# Side-chain swaps in a minibinder against an SMI1/KNR4 family protein

The target, an SMI1/KNR4 family protein from Hyphomicrobiales: MVSVFPSIADQDWAIRTSWPSFRLVERSERAATWRGTLKPFMLGYEVQVSYRLPLVIERIAPLRQQPEVRVISPALKRQPGNSEGSLPHVYVDRAGDPILCLFDHETGEWTPFRLIAETTIPWALDWLGCYEGWRATGQWSGGGRHAEPPAAKEAGR

The starting minibinder, 81 residues long: MDFSELDSEEGRRLAREAAERPAVERYARDLARSPRPLSLREIKARIRRRFPGVSDRLAGAVSVAVFLAYLARGFEVRVER

The site centered on a target helix bearing Trp123, Asp126, Gly133 and Thr137, flanked by loops carrying Phe41, Leu102 and Ser141. The binder laid helix 3 against this surface, with helices 1 and 2 adding contacts.

All structures and binding outcomes described here came from computation, not measurement. Each set of swaps was made in the working design, the best binder up to that point. Residues belong to the binder unless identified as the target's.

## Design 1: Asp2→Arg, Ala18→Val, Ala65→Met

Ala65→Met lengthened a side chain resting on target Phe41, while Asp2→Arg and Ala18→Val changed residues with no steady target contact. The calculation strongly disfavored the combination, and the starting design stayed. No reliable binding arrangement emerged, so contacts could not identify the cause.

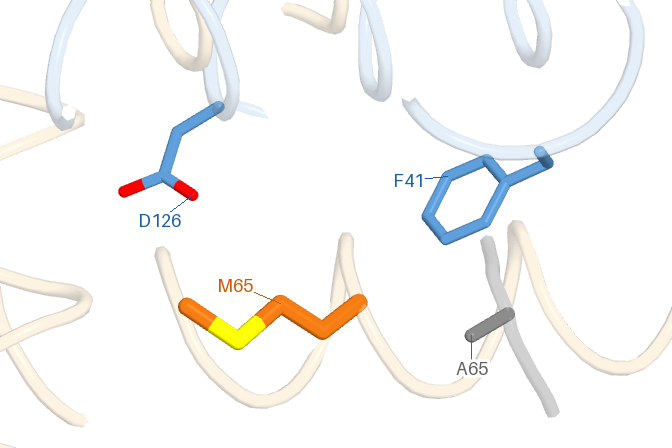
Ala65→Met overlaid on the earlier pose, with the old side chain gray, the new one orange, and target Phe41 and Asp126 blue. Each close-up shows one of several predicted models, with close polar atoms joined by dashes; the discussion ignores those that don't recur across predictions.

## Design 2: Asp2→Thr, Leu6→Ser, Leu68→Tyr

Leu6→Ser and Leu68→Tyr replaced leucines lying against target Phe113 and Phe41, respectively; Asp2→Thr altered an unengaged residue. The swaps were predicted to weaken binding greatly and were dropped. The binder could not be placed with confidence, perhaps because serine gave up nonpolar contact or tyrosine crowded the interface.

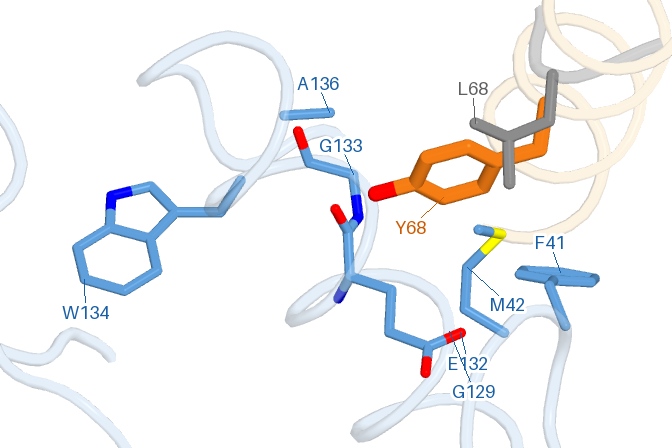
Leu68→Tyr overlaid on the earlier pose, near target Phe41, Met42 and Gly133.

## Design 3: Arg21→Ile, Asp56→Gln, Ala61→Tyr, Phe67→Glu

Arg21→Ile removed a salt bridge to target Asp126, and Ala61→Tyr enlarged a residue touching that same aspartate. Asp56→Gln changed a residue grazing target Ser141–Gly143, and Phe67→Glu one seated on target Thr137. Expected to be a much weaker binder, this design was discarded. It had no dependable pose; lost charge pairing, crowding and a carboxylate in place of a nonpolar ring were all plausible causes.

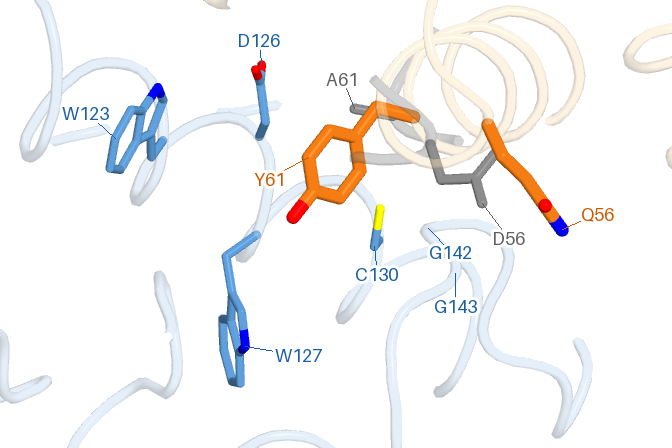
Ala61→Tyr and Asp56→Gln overlaid on the earlier pose, near target Asp126, Cys130 and Gly142.

## Design 4: Glu5→Asp, Ala61→Ser, Ala65→Met

Ala61→Ser and Ala65→Met replaced alanines touching target Asp126 and Phe41, respectively, while Glu5→Asp shortened a residue without a steady partner. The swaps were predicted to strengthen binding, and this became the working design.

Ser61 and Met65 kept the same partners, Asp5 brushed target Thr111 and Arg114, and Leu6 left target Phe113. Flexible methionine may have covered the aromatic ring better, and serine may have suited the polar aspartate, but neither effect was isolated.

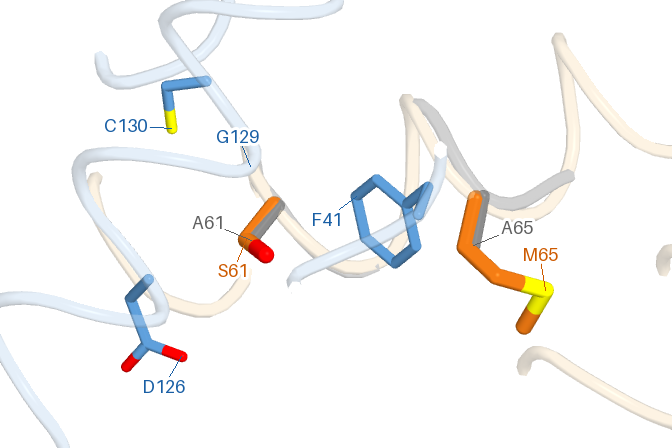
Ala61→Ser and Ala65→Met beside target Phe41 and Asp126.

## Design 5: Asp2→Glu, Arg57→Ser, Leu58→Ile, Val79→Met

Arg57→Ser shortened a residue that hydrogen-bonded to the target's Leu102 backbone and lay against its Trp123 and Asp126. Asp2→Glu changed a contact with target Phe113, Leu58→Ile a faint one with target Asp126, and Val79→Met packing on target Thr137 and Gln139. The calculation disfavored the set, and it was not kept.

Ser57 and Met79 made only glancing contacts, as did Ile58, and Glu2 had none that lasted. A new hydrogen bond from Asp56 to the target's Gly143 backbone apparently failed to offset the losses.

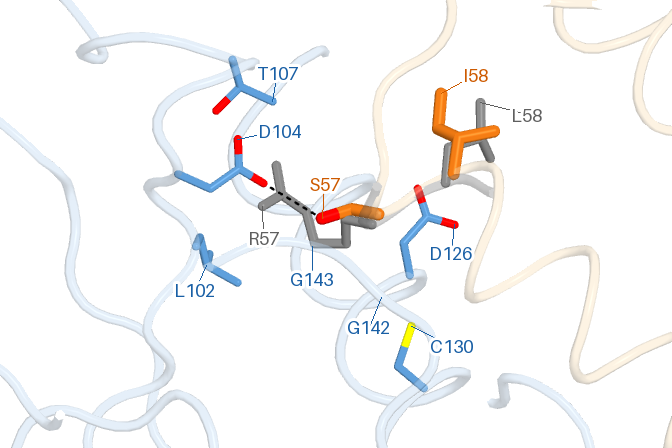
Arg57→Ser and Leu58→Ile near target Leu102, Asp126 and Gly143.

## Design 6: Arg21→Tyr, Ser55→Thr, Val64→Ile, Leu68→Tyr

Arg21→Tyr removed the charge paired with target Asp126. Val64→Ile enlarged a residue against target Phe41 and Gly133, and Leu68→Tyr one against target Phe41 and Met42; Ser55→Thr lay outside the contacts. Predicted binding weakened sharply, so the working design stood. No trustworthy complex formed in the model, possibly reflecting the missing salt bridge or excess bulk in the nonpolar patch.

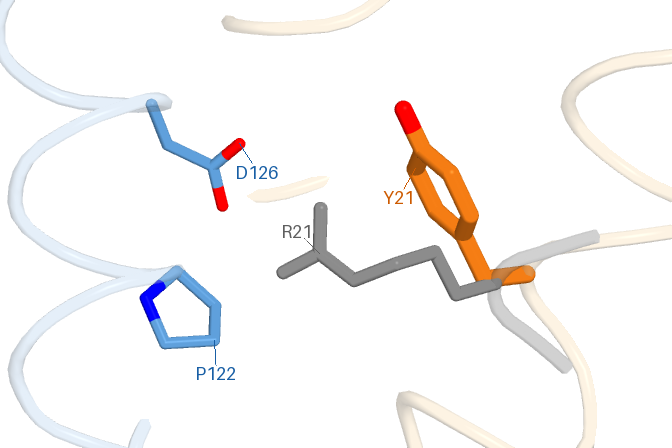
Arg21→Tyr overlaid on the earlier pose, near target Pro122 and Asp126.

## Design 7: Arg57→Lys, Met65→Phe, Val79→Gln

Arg57→Lys preserved the charge beside target Leu102, Trp123 and Asp126. Met65→Phe changed a partner of target Phe41, and Val79→Gln a partner of target Thr137 and Gln139. This design was heavily disfavored by the calculation and set aside.

Lys57 nevertheless kept the backbone hydrogen bond and added packing on target Leu102 and Trp127, while Phe65 still met target Phe41. Gln79 only skimmed its partners. That loosening may have contributed, but the contacts did not explain so large a drop.

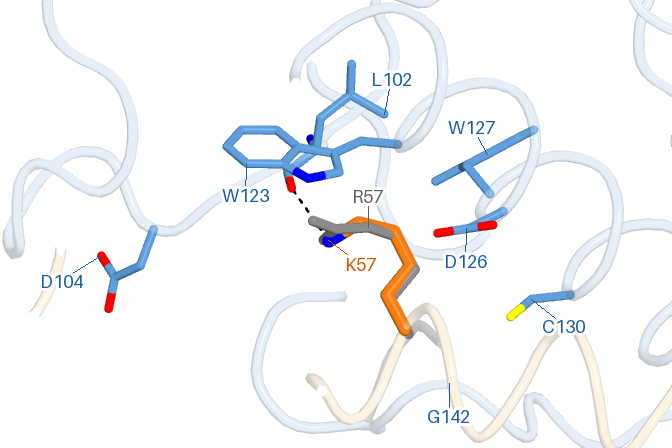
Arg57→Lys among target Leu102, Trp123, Asp126 and Trp127.

## Design 8: Asp2→Phe, Asp56→Arg, Arg57→Ala, Gly60→Lys

Asp2→Phe changed a contact with target Phe113, and Arg57→Ala removed the side chain reaching target Leu102. Asp56→Arg replaced a residue against target Gly142 and Gly143, and Gly60→Lys one grazing target Cys130, Ser141 and Gly142. The result was expected to be a far weaker binder and was dropped. Its placement was uncertain. Besides the loss of Arg57, two long side chains may have obstructed helix 3's approach to the target loop.

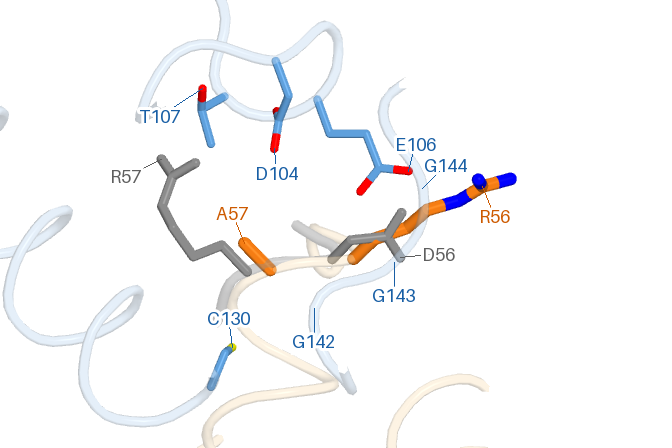
Arg57→Ala and Asp56→Arg overlaid on the earlier pose, near target Asp104, Gly142 and Gly143.

## Design 9: Asp2→Arg, Arg36→Glu, Phe75→Leu, Glu80→Asn

Asp2→Arg reversed a charge beside target Phe113, and Glu80→Asn neutralized one grazing target Gln139. Arg36→Glu and Phe75→Leu changed loop residues without steady target contacts. The calculation favored this design, and all four swaps were carried forward.

Arg2 lightly touched target Leu115, Asn80 still grazed target Gln139, and the others stayed unengaged, leaving the gain unexplained. With Arg2 and Met65 now both accepted, Ala18→Val became the likeliest liability in design 1, although the backgrounds differed.

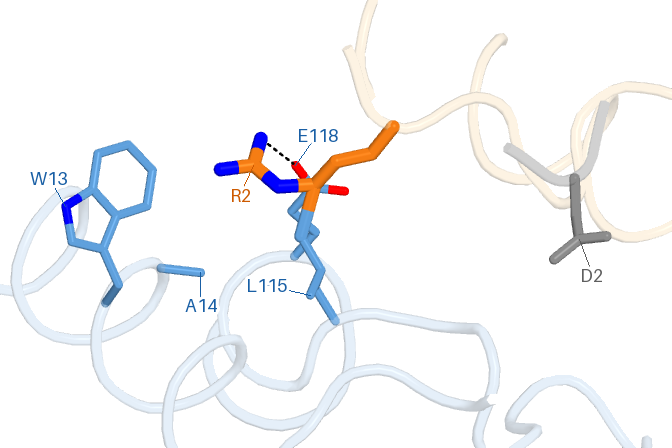
Asp2→Arg near target Leu115 and Glu118, with the old binder overlaid on the new pose.

## Design 10: Arg2→Tyr, Arg13→Tyr, Ser61→His, Met65→Trp

Ser61→His and Met65→Trp put rings at positions touching target Asp126 and Phe41, respectively. Arg2→Tyr changed a faint contact with target Leu115, and Arg13→Tyr an unengaged residue. The swaps were predicted to weaken binding and were not retained.

His61 hydrogen-bonded to target Asp126 and also met its Phe41, Leu125 and Gly129, while Trp65 stayed on target Phe41. The binder shifted, gaining backbone hydrogen bonds to target Asp104 but bringing Asp56 near that like charge and parting Leu14 from target Trp123. The added contacts may have cost the overall fit.

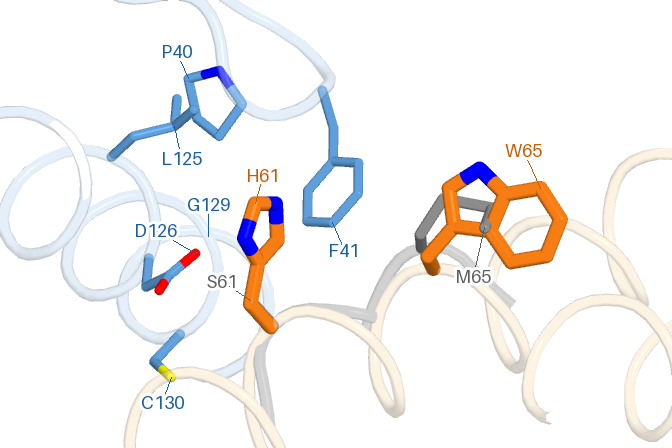
Ser61→His and Met65→Trp beside target Phe41, Leu125 and Asp126.

## Design 11: Leu6→Asp, Leu14→Val, Arg41→Lys, Val77→Pro

Leu14→Val trimmed a residue lying on target Arg114 and Trp123. Leu6→Asp, Arg41→Lys and Val77→Pro affected positions with no lasting target contact. Expected to be a stronger binder, this became the working design.

Val14 kept its packing only on target Trp123, the other three remained unengaged, and Leu58 settled against target Asp126. The smaller valine may have allowed closer seating, though indirect effects, such as proline stiffening its loop, were also possible.

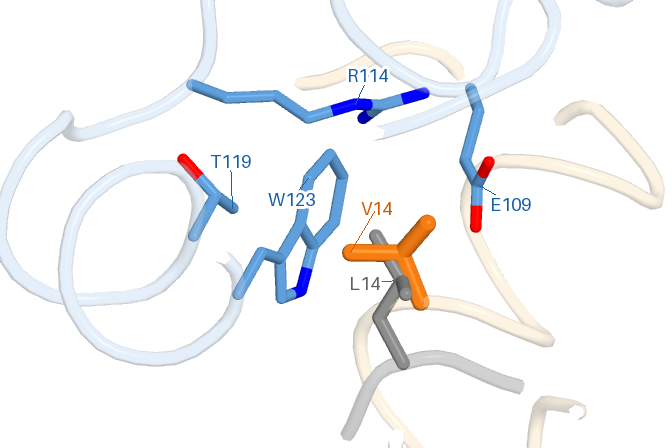
Leu14→Val near target Arg114 and Trp123.

## Design 12: Phe3→Val, Arg21→Ile, Arg57→Asn

Phe3→Val shrank a residue resting on target Pro6. Arg21→Ile removed the salt bridge to target Asp126, and Arg57→Asn replaced a residue that now paired with target Glu109 as well as bonding to target Leu102. The calculation strongly disfavored these swaps, and none was kept. No convincing pose remained, plausibly because an acidic patch had lost both of these positive partners.

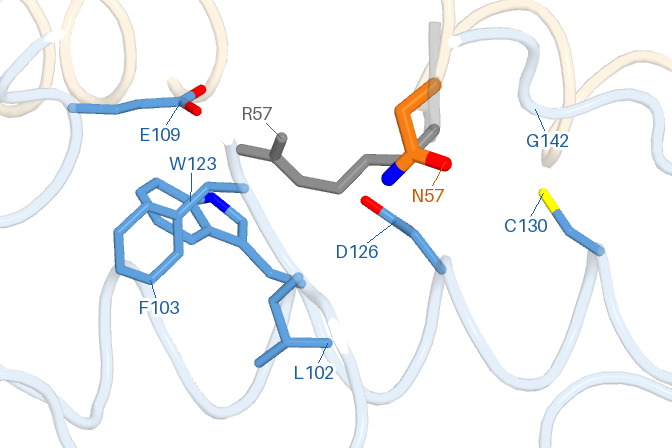
Arg57→Asn overlaid on the earlier pose, near target Leu102, Glu109 and Asp126.

## Design 13: Leu40→Val, Gly60→Met, Phe67→Leu, Leu68→Lys

Leu40→Val and Gly60→Met changed residues that both grazed the target around its Ser141. Phe67→Leu altered packing on target Thr137, and Leu68→Lys packing on target Phe41 and Met42. Binding was predicted to be far weaker, leaving the working design unchanged. The model found no assured placement. Methionine may not have fitted where glycine had, and lysine's charge probably suited the nonpolar patch poorly.

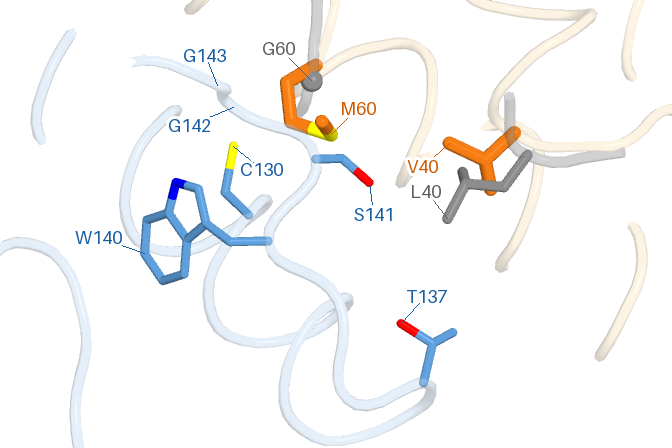
Gly60→Met and Leu40→Val overlaid on the earlier pose, near target Cys130, Thr137 and Ser141.

## Design 14: Glu10→Tyr, Ser61→Ala, Met65→Ala, Val79→Ala

Ser61→Ala and Met65→Ala restored the original residues facing target Asp126 and Phe41. Val79→Ala trimmed a partner of target Thr137 and Gln139, and Glu10→Tyr replaced a residue skimming target Thr107–Glu109 and Arg114. This design was disfavored by the calculation and discarded.

Tyr10 lay on target Thr107 and Gly108, and the alanines kept their neighbors, with Ala79 meeting target Gln139 through a backbone hydrogen bond. Leu68, however, lost target Met42. Thinner nonpolar packing was a plausible cause, consistent with design 4.

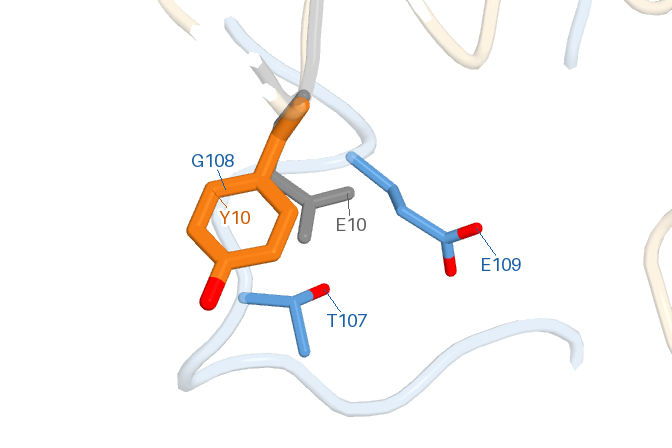
Glu10→Tyr beside target Thr107, Gly108 and Glu109.

## Design 15: Phe3→Lys, Arg21→Tyr, Gly60→Val, Met65→Tyr

Phe3→Lys, Arg21→Tyr and Met65→Tyr replaced partners of target Pro6, Asp126 and Phe41, respectively. Gly60→Val added a branched side chain near target Cys130, Ser141 and Gly142. Together they were predicted to weaken binding severely and were dropped. The pose was unresolved, as in every earlier design that replaced Arg21 or Gly60, again suggesting lost charge pairing or crowding.

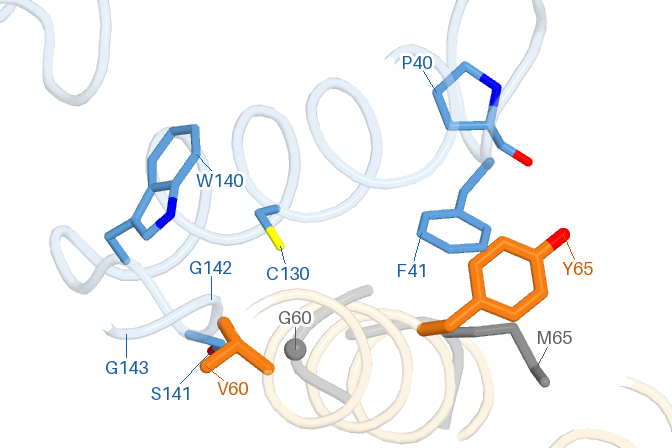
Met65→Tyr and Gly60→Val overlaid on the earlier pose, near target Phe41, Cys130 and Ser141.

## Design 16: Glu10→Asp, Met65→Glu, Val79→Ile, Asn80→Trp

Met65→Glu put a charge at the contact with target Phe41, and Val79→Ile enlarged a partner of target Thr137 and Gln139. Glu10→Asp and Asn80→Trp changed light contacts around target Thr107 and Gln139, respectively. The calculation disfavored the set by a wide margin, and it was not adopted. No reliable complex emerged; the cost of burying a carboxylate against an aromatic ring was one likely reason.

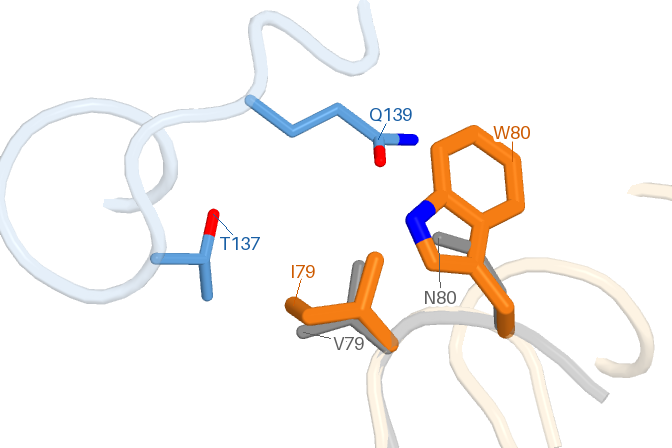
Val79→Ile and Asn80→Trp overlaid on the earlier pose, near target Thr137 and Gln139.

## The final design and the target's preferences

Design 11, which also carried the swaps of designs 4 and 9, was the best overall: MRFSDDDSEEGRRVAREAAERPAVERYARDLARSPEPLSLKEIKARIRRRFPGVSDRLAGSVSVMVFLAYLARGLEPRVNR

It was expected to be a much stronger binder than the starting design, and its interface was modelled with confidence.

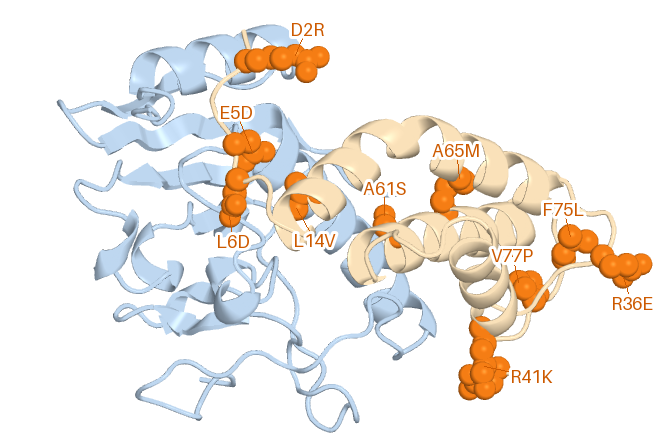
The final complex, with the target pale blue, the binder pale orange and side chains that differ from the start as orange spheres.

Because swaps always came in groups, preferences at single positions remained inferences. The predictions favored arginines facing the target's acids: Arg21 paired with target Asp126, while Arg57 reached target Glu109 and the target's Leu102 backbone. Lys44, never varied, hydrogen-bonded to the target's Ser141 backbone.

They also favored nonpolar cover, with Val64, Met65 and Leu68 around target Phe41, Phe67 and Val79 on target Thr137, Val14 on target Trp123, and Phe3 on target Pro6. Where helix 3 ran close to the target, they favored the small Gly60 and Ser61. The predictions counseled against replacing either arginine, adding bulk at binder positions 60 and 61, or placing charges or aromatic rings at binder positions 65 and 68.